Student: The target is a heavy-metal-associated domain-containing protein from Bacillus.

Target sequence: MDESKLQTGVIKVGGMVTQHDADKVLRALHEVWGVRGAHISLNDSEAIFSYDEKAASYHDFQQAIADIGFKIDQKEGSRDIKS

Starting nanobody, numbered sequentially along the chain: EVQLLESGGGLVQAGDSLRLSCAASGRTSSIKGMGWFRQAPGKEREFVAAIRLSSGTTYYADSVKGRFTISRDNAKNTVYLQMNSLKPEDTAIYYCAATLQLANVSPFDADGYDYWGQGTQVTVSS

The two are predicted to dock like this:
Amino acid sequence: MDESKLQTGVIKVGGMVTQHDADKVLRALHEVWGVRGAHISLNDSEAIFSYDEKAASYHDFQQAIADIGFKIDQKEGSRDIKS
Amino acid sequence: EVQLLESGGGLVQAGDSLRLSCAASGRTSSIKGMGWFRQAPGKEREFVAAIRLSSGTTYYADSVKGRFTISRDNAKNTVYLQMNSLKPEDTAIYYCAATLQLANVSPFDADGYDYWGQGTQVTVSS
């Protein structure tokens, strides 16, 4: 049986204003090996995802979003939401 | 269609090194990740190493970490497995595998890979 433990992450994404931006971010999340589900809340400027903790980490998603040119923390504050 | 061709296997002594290559051909621009699995006689195929082609992020089985290195040459559509400090328990057929998607699959599970090579034999004598 699958004993994998899924983790959930939420990243505040700066500069994501249009649906086109959201589509780019969603595509980047799907490029993280081990992602299990992802969606975007434009209203909240958030990327929400679940992942296999053995294959991926929260940082991998931060890096994927940053690599395509969006800001992952526009302030000093952090929005690390663990579940 | 993607075809994978492994090379570099052979018979060596414990402590020796070998370098395996896996050349991809066909619709190679669709490949997102590549990995190596191995199967010893009487055992199940097991994960060895994998690499995400876009970022170069690598994954290793605990049994090979520190001794094996996976690397890529995206221009040649080739990945390599440098195997150092080989042990008799590394004896196996080594298979290259490729996946066209990274979402909803694991680098560690053979079921997550879409294409497979024919395998190359590595035999490590004591």
């Amino acid at each position: 049986m699958d004993e994998s433990k899924l983790q959930t992450g939420v990243i505040k994404v700066g500069g994501m204003v249009t649906q086109h931006d959201a589509d780019k971010v969603l595509r980047a999340l799907h490029e993280v090996w081990g992602v299990r589900g992802a969606h975007i809340s434009l209203n909240d400027s958030e990327a929400i995802f679940s992942y296999d903790e053995k294959a991926a980490s929260y940082h991998d998603f931060q890096q994927a979003i940053a690599d395509i040119g969006f800001k992952i923390d526009q302030k000093e504050g952090s929005r690390d939401i663990k579940s | 269609e993607v075809q994978l061709l492994e090379s570099g296997g052979g018979l060596v002594q414990a402590g020796d090194s070998l370098r395996l290559s896996c050349a991809a051909s066909g619709r190679t621009s669709s490949i997102k990740g590549m990995g190596w699995f191995r199967q010893a006689p009487g055992k199940e195929r097991e994960f060895v190493a994998a690499i995400r082609l876009s970022s170069g992020t690598t994954y290793y089985a605990d049994s090979v970490k520190g001794r094996f290195t996976i690397s890529r040459d995206n221009a040649k559509n080739t990945v390599y497995l440098q195997m150092n400090s080989l042990k008799p328990e590394d004896t196996a057929i080594y298979y290259c595998a490729a996946t066209l998607q990274l979402a909803n699959v694991s680098p560690f599970d053979a079921d997550g890979y879409d294409y497979w090579g024919q395998g190359t034999q590595v035999t490590v004598s004591s």

None of these binders has been made or assayed, so every structure and binding effect here is a prediction.

What does R52M, in the binder's CDR2, do in the first round?

Tutor: It is predicted to be harmless, with no real gain. R52 hydrogen-bonds to the backbone of target E31 and rests against target E31 and W33. Methionine keeps only the W33 contact, which suggests the hydrogen bond is dispensable. The starting design remains the parent sequence.

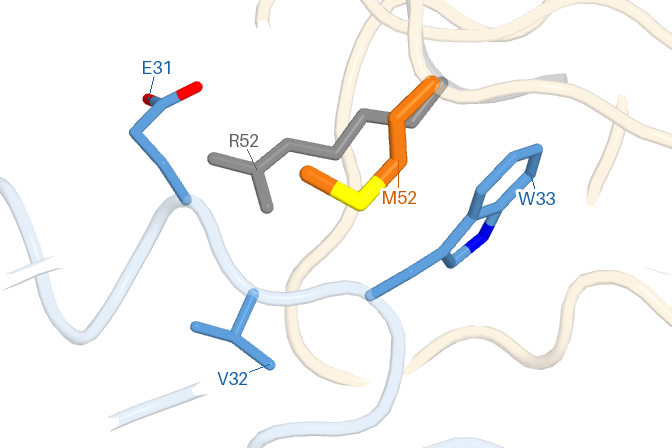
R52M near target E31, V32 and W33, with the old side chain gray, the new one orange and target residues blue, as in all the close-ups. In every panel, a dashed line is a polar contact in that particular model; only those that persist from model to model count as bonds in the text.

Student: What about R52E together with Y113L in CDR3?

Tutor: The pair is predicted to destabilize the complex severely, and we discard it. No reliable binding pose emerges. Glutamate could be repelled by target E31, while leucine removes an aromatic ring that lies against target W33. Either could be responsible.

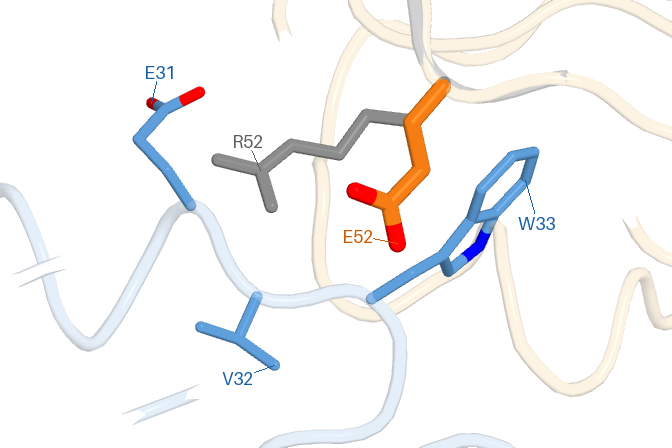
R52E, overlaid on the parent's pose, near target E31, V32 and W33.

Student: And G33L in CDR1 with N104I in CDR3?

Tutor: Predicted binding is greatly diminished, so neither is kept. The model cannot place this variant with confidence. Binder G33 just grazes target W33 and may have no room for a side chain. N104 forms a backbone-to-backbone hydrogen bond with target V35; isoleucine could too, but its branching might disturb the loop.

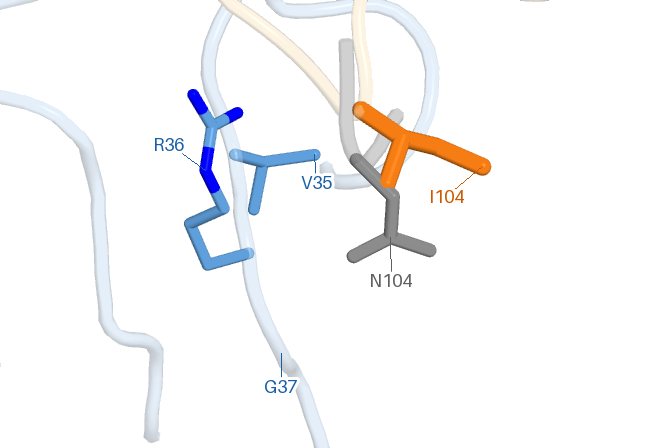
N104I, overlaid on the parent's pose, near target V35, R36 and G37.

Student: How does Y113K fare?

Tutor: It is predicted to be neutral, and the parent sequence stays. Lysine only brushes target W33, where tyrosine sits firmly against it. Meanwhile, binder V105 gains a backbone hydrogen bond with target G34, and binder S106 a hydrogen bond to target D52. These may offset the lost packing.

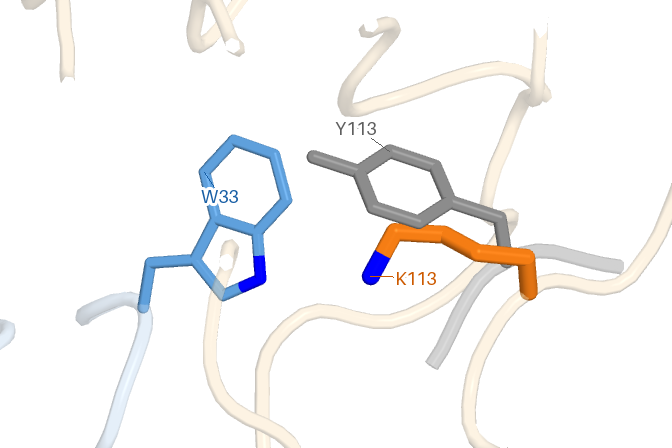
Y113K beside target W33.

Student: The next round combines R52K with L100I in CDR3.

Tutor: Together they are predicted to boost binding, and this becomes the parent sequence. Lysine keeps the hydrogen bond to the target's E31 backbone and the contact with W33, though it no longer packs against E31. Neither leucine nor isoleucine at binder position 100 touches the target consistently. The contacts don't explain the gain, and we can't credit either replacement alone.

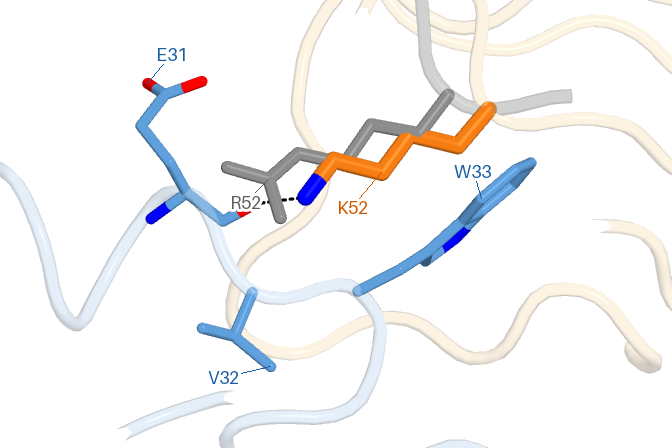
R52K near target E31, V32 and W33.

Student: What happens with G33T alone?

Tutor: It is predicted to be very harmful, and glycine stays. The light contact with target W33 gives way to a complex with no dependable pose. Since even threonine is enough to do this, I infer that the position needs either glycine's tiny size or its backbone freedom.

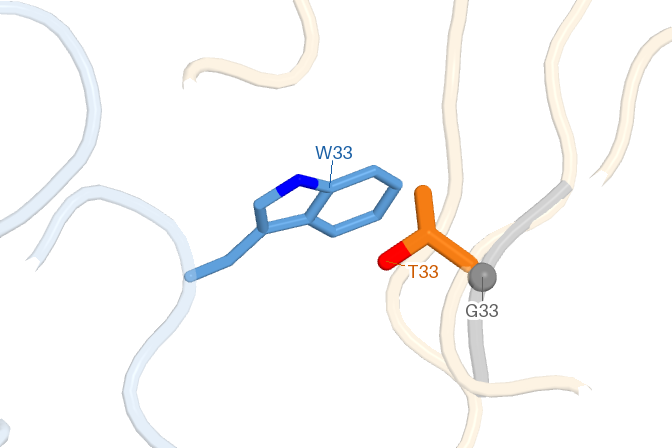
G33T, overlaid on the parent's pose, beside target W33.

Student: And V105F with P107L, both in CDR3?

Tutor: A steep fall in binding is predicted, so both are dropped. In the parent sequence, V105 lightly touches target W33, G34 and V35, while P107 nestles against target W33 and A55. The variant's placement is uncertain. Losing proline's rigid ring may loosen the loop, though the phenylalanine could also contribute.

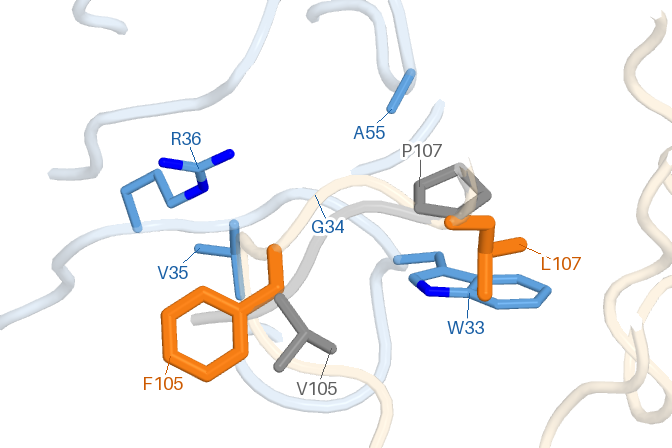
V105F and P107L, overlaid on the parent's pose, near target W33, G34, V35, R36 and A55.

Student: What of I51T in CDR2 with A103G in CDR3?

Tutor: These are predicted to destabilize the complex greatly and aren't carried forward. I51 hardly contacts target W33, so it may mainly support the nanobody's own fold. A103 leans on H30 in a target helix, and glycine would remove its methyl group and add flexibility. Without a trustworthy pose, the cause remains open.

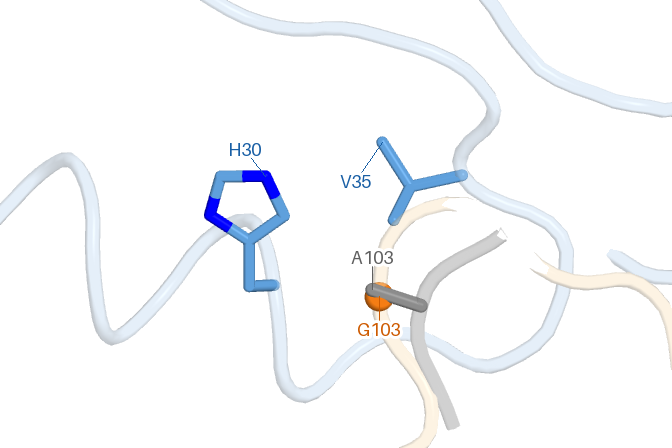
A103G near target H30 and V35.

Student: How about A50L in CDR2?

Tutor: Leucine there is predicted to diminish binding sharply, so we keep alanine. A50 sits directly against target W33, whereas the variant finds no convincing pose. Leucine is hydrophobic too, so size is the likely problem: it may fill space the tryptophan needs.

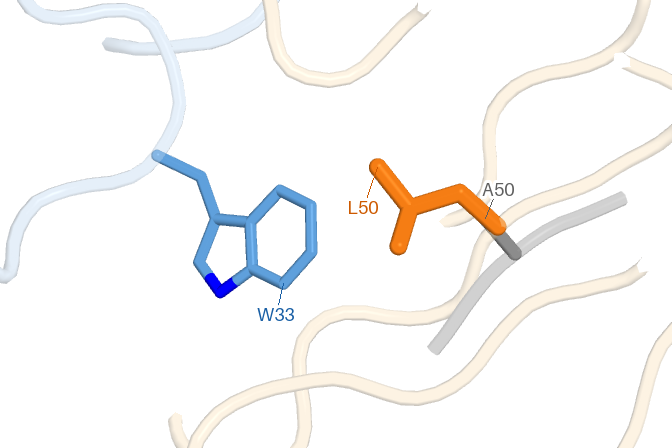
A50L beside target W33.

Student: And Y59F, also in CDR2?

Tutor: That is predicted to be harmless but no improvement, leaving the parent sequence as it is. Both rings lie against target W33 and A55, so the tyrosine's hydroxyl appears to add little.

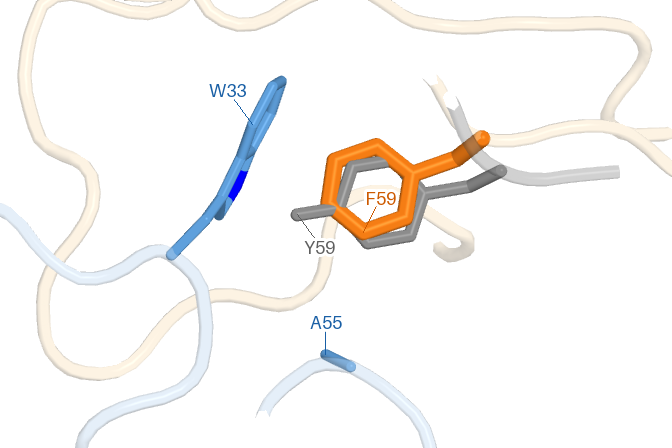
Y59F near target W33 and A55.

Student: What does G33E with P107T do?

Tutor: The combination is predicted to be highly harmful and is set aside. It has no well-defined pose. Glutamate adds bulk and charge where glycine skims target W33, and threonine replaces the proline resting on target W33 and A55. Given G33T, losing glycine might suffice, so this says little about proline itself.

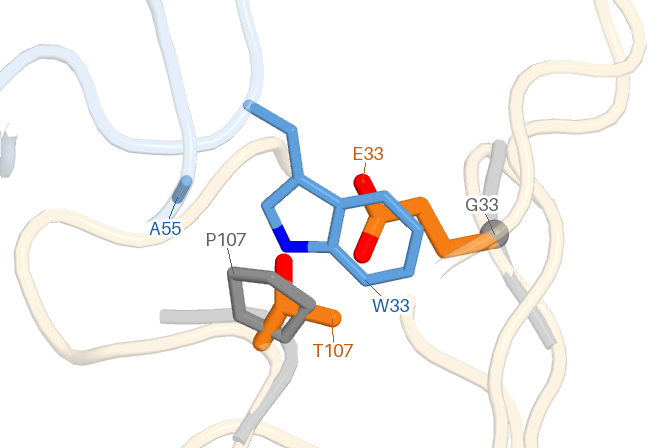
P107T and G33E, overlaid on the parent's pose, near target W33 and A55.

Student: Then A50F with V105Y?

Tutor: Predicted binding drops drastically, and the parent sequence stands. Again the model can't settle on a pose. Large rings replace both the alanine against target W33 and the valine grazing target W33, G34 and V35. A50L makes crowding at position 50 a plausible cause, but this round cannot judge the tyrosine separately.

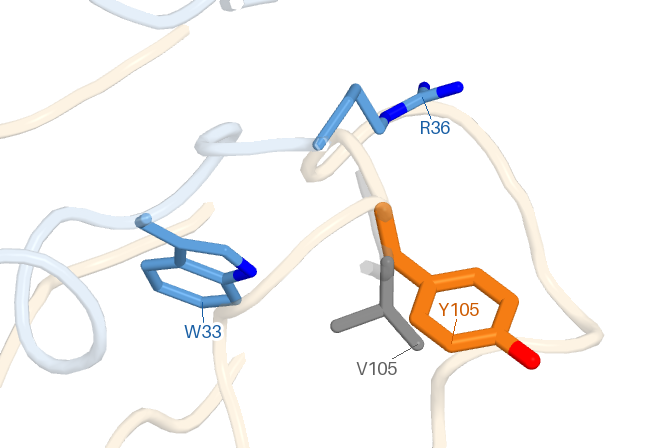
V105Y, overlaid on the parent's pose, near target W33 and R36.

Student: What is the effect of F108W in CDR3?

Tutor: It is predicted to stabilize the complex, and it joins the parent sequence. Like phenylalanine, tryptophan lies against target K54 and A55, but it offers a broader surface. Binder S106 gains hydrogen bonds to target R36 and D52, and the backbone of binder V105 bonds to R36. In exchange, binder T99 loses its packing on target W33, and binder L102 its backbone bond with target G34. The larger ring may reseat the loop favorably.

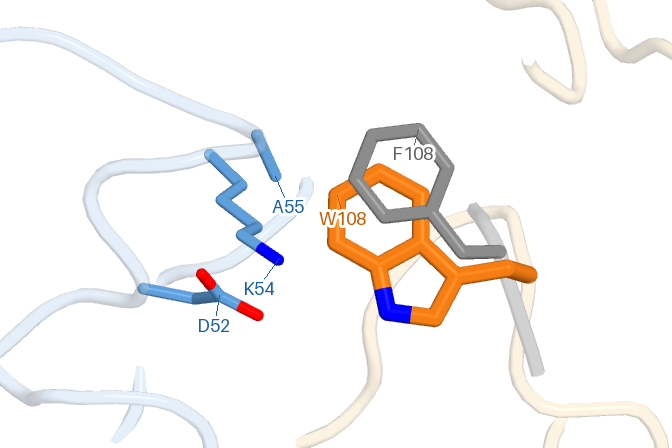
F108W near target D52, K54 and A55.

Student: And V105Y with A110E, both in CDR3?

Tutor: This pair is predicted to be helpful and gives us a new parent sequence. Tyrosine keeps the backbone hydrogen bonds that valine makes with target G34 and R36. Neither residue at binder position 110 has a lasting target contact, and binder L102 stops packing against target E31. None of that accounts for the gain or shows which replacement supplies it. Tyrosine is acceptable in this background, though, which adds to the suspicion that A50F causes the earlier loss.

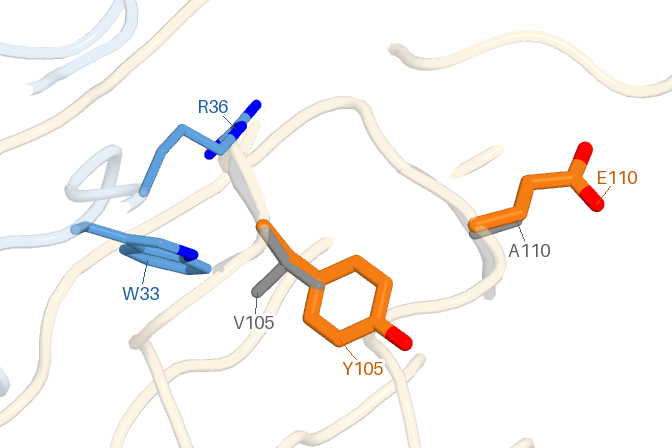
V105Y and A110E near target W33 and R36.

Student: How does S106G, in the same loop, fare?

Tutor: It is predicted to diminish binding greatly, so serine stays. Its hydrogen bonds to target R36 and D52 vanish, and glycine merely brushes target W33 and G34. Binder Y105 also loses both backbone bonds, and binder K32 its packing on target E31. New contacts of binder P107 with target A55 and binder W108 with target D52 don't compensate. The serine seems to help hold this stretch of CDR3 in place.

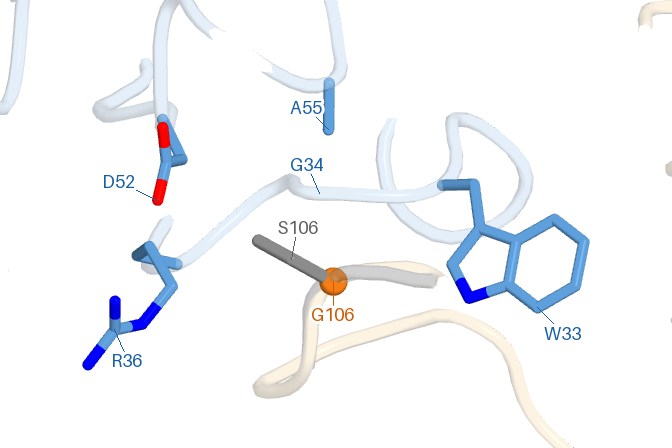
S106G near target W33, G34, R36, D52 and A55.

Student: And D109I, also in CDR3?

Tutor: Isoleucine is predicted to be harmful, though less so than S106G, and we keep aspartate. D109 forms a salt bridge with target R36, whereas I109 has no consistent target contact. Binder Y105 loses its bond to R36 too. Binder Y59 gains packing on target A55, and binder W108 on target D52, but pairing the arginine's charge appears to matter more.

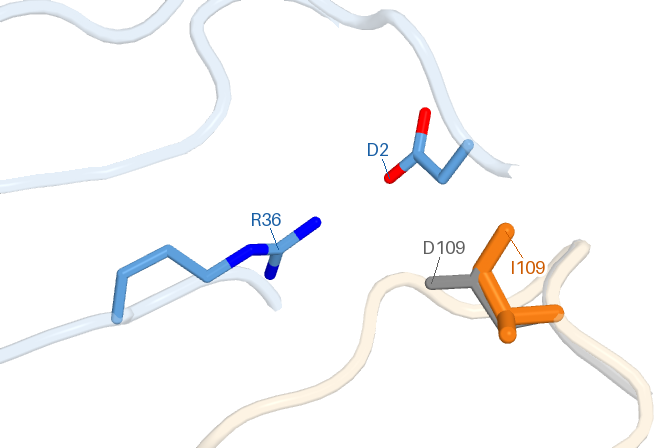
D109I near target D2 and R36.

Student: Which design is best overall, and what does this target want?

Tutor: The best carries R52K, L100I, V105Y, F108W and A110E. It has a confidently modelled interface and is predicted to bind far better than the starting design.

Final sequence: EVQLLESGGGLVQAGDSLRLSCAASGRTSSIKGMGWFRQAPGKEREFVAAIKLSSGTTYYADSVKGRFTISRDNAKNTVYLQMNSLKPEDTAIYYCAATIQLANYSPWDEDGYDYWGQGTQVTVSS

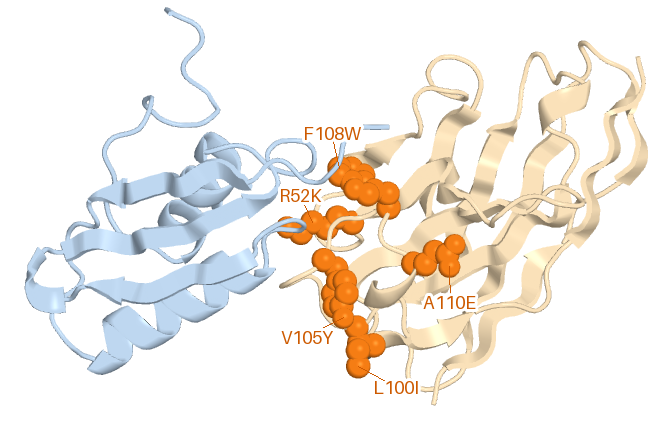
The final complex, with the target pale blue, the binder pale orange and side chains that differ from the start as orange spheres.

The predictions favor a close fit around target W33, made by binder A50, K52, Y59, L102, P107 and Y113. Keep glycine at binder position 33 and alanine at 50, and avoid enlarging either. There is more freedom at 52, where arginine, lysine and methionine all serve, at 59, which accepts phenylalanine, and at 113, which tolerates lysine.

They also favor polar partners for target R36 and D52: serine at binder position 106 bonds to both, and aspartate at 109 pairs with R36. Avoid stripping away those groups. A broad aromatic ring at 108, preferably tryptophan, suits target K54 and A55.

Finally, the modelled interface has the backbones of binder N104 and Y105 bonded to target G34, V35 and R36, binder A103 against target H30, and a salt bridge from binder K32 to target E31. Be cautious about replacing I51, A103, N104 or P107, or putting an acid at 52, although those changes appear only in pairs, so their individual costs are unknown.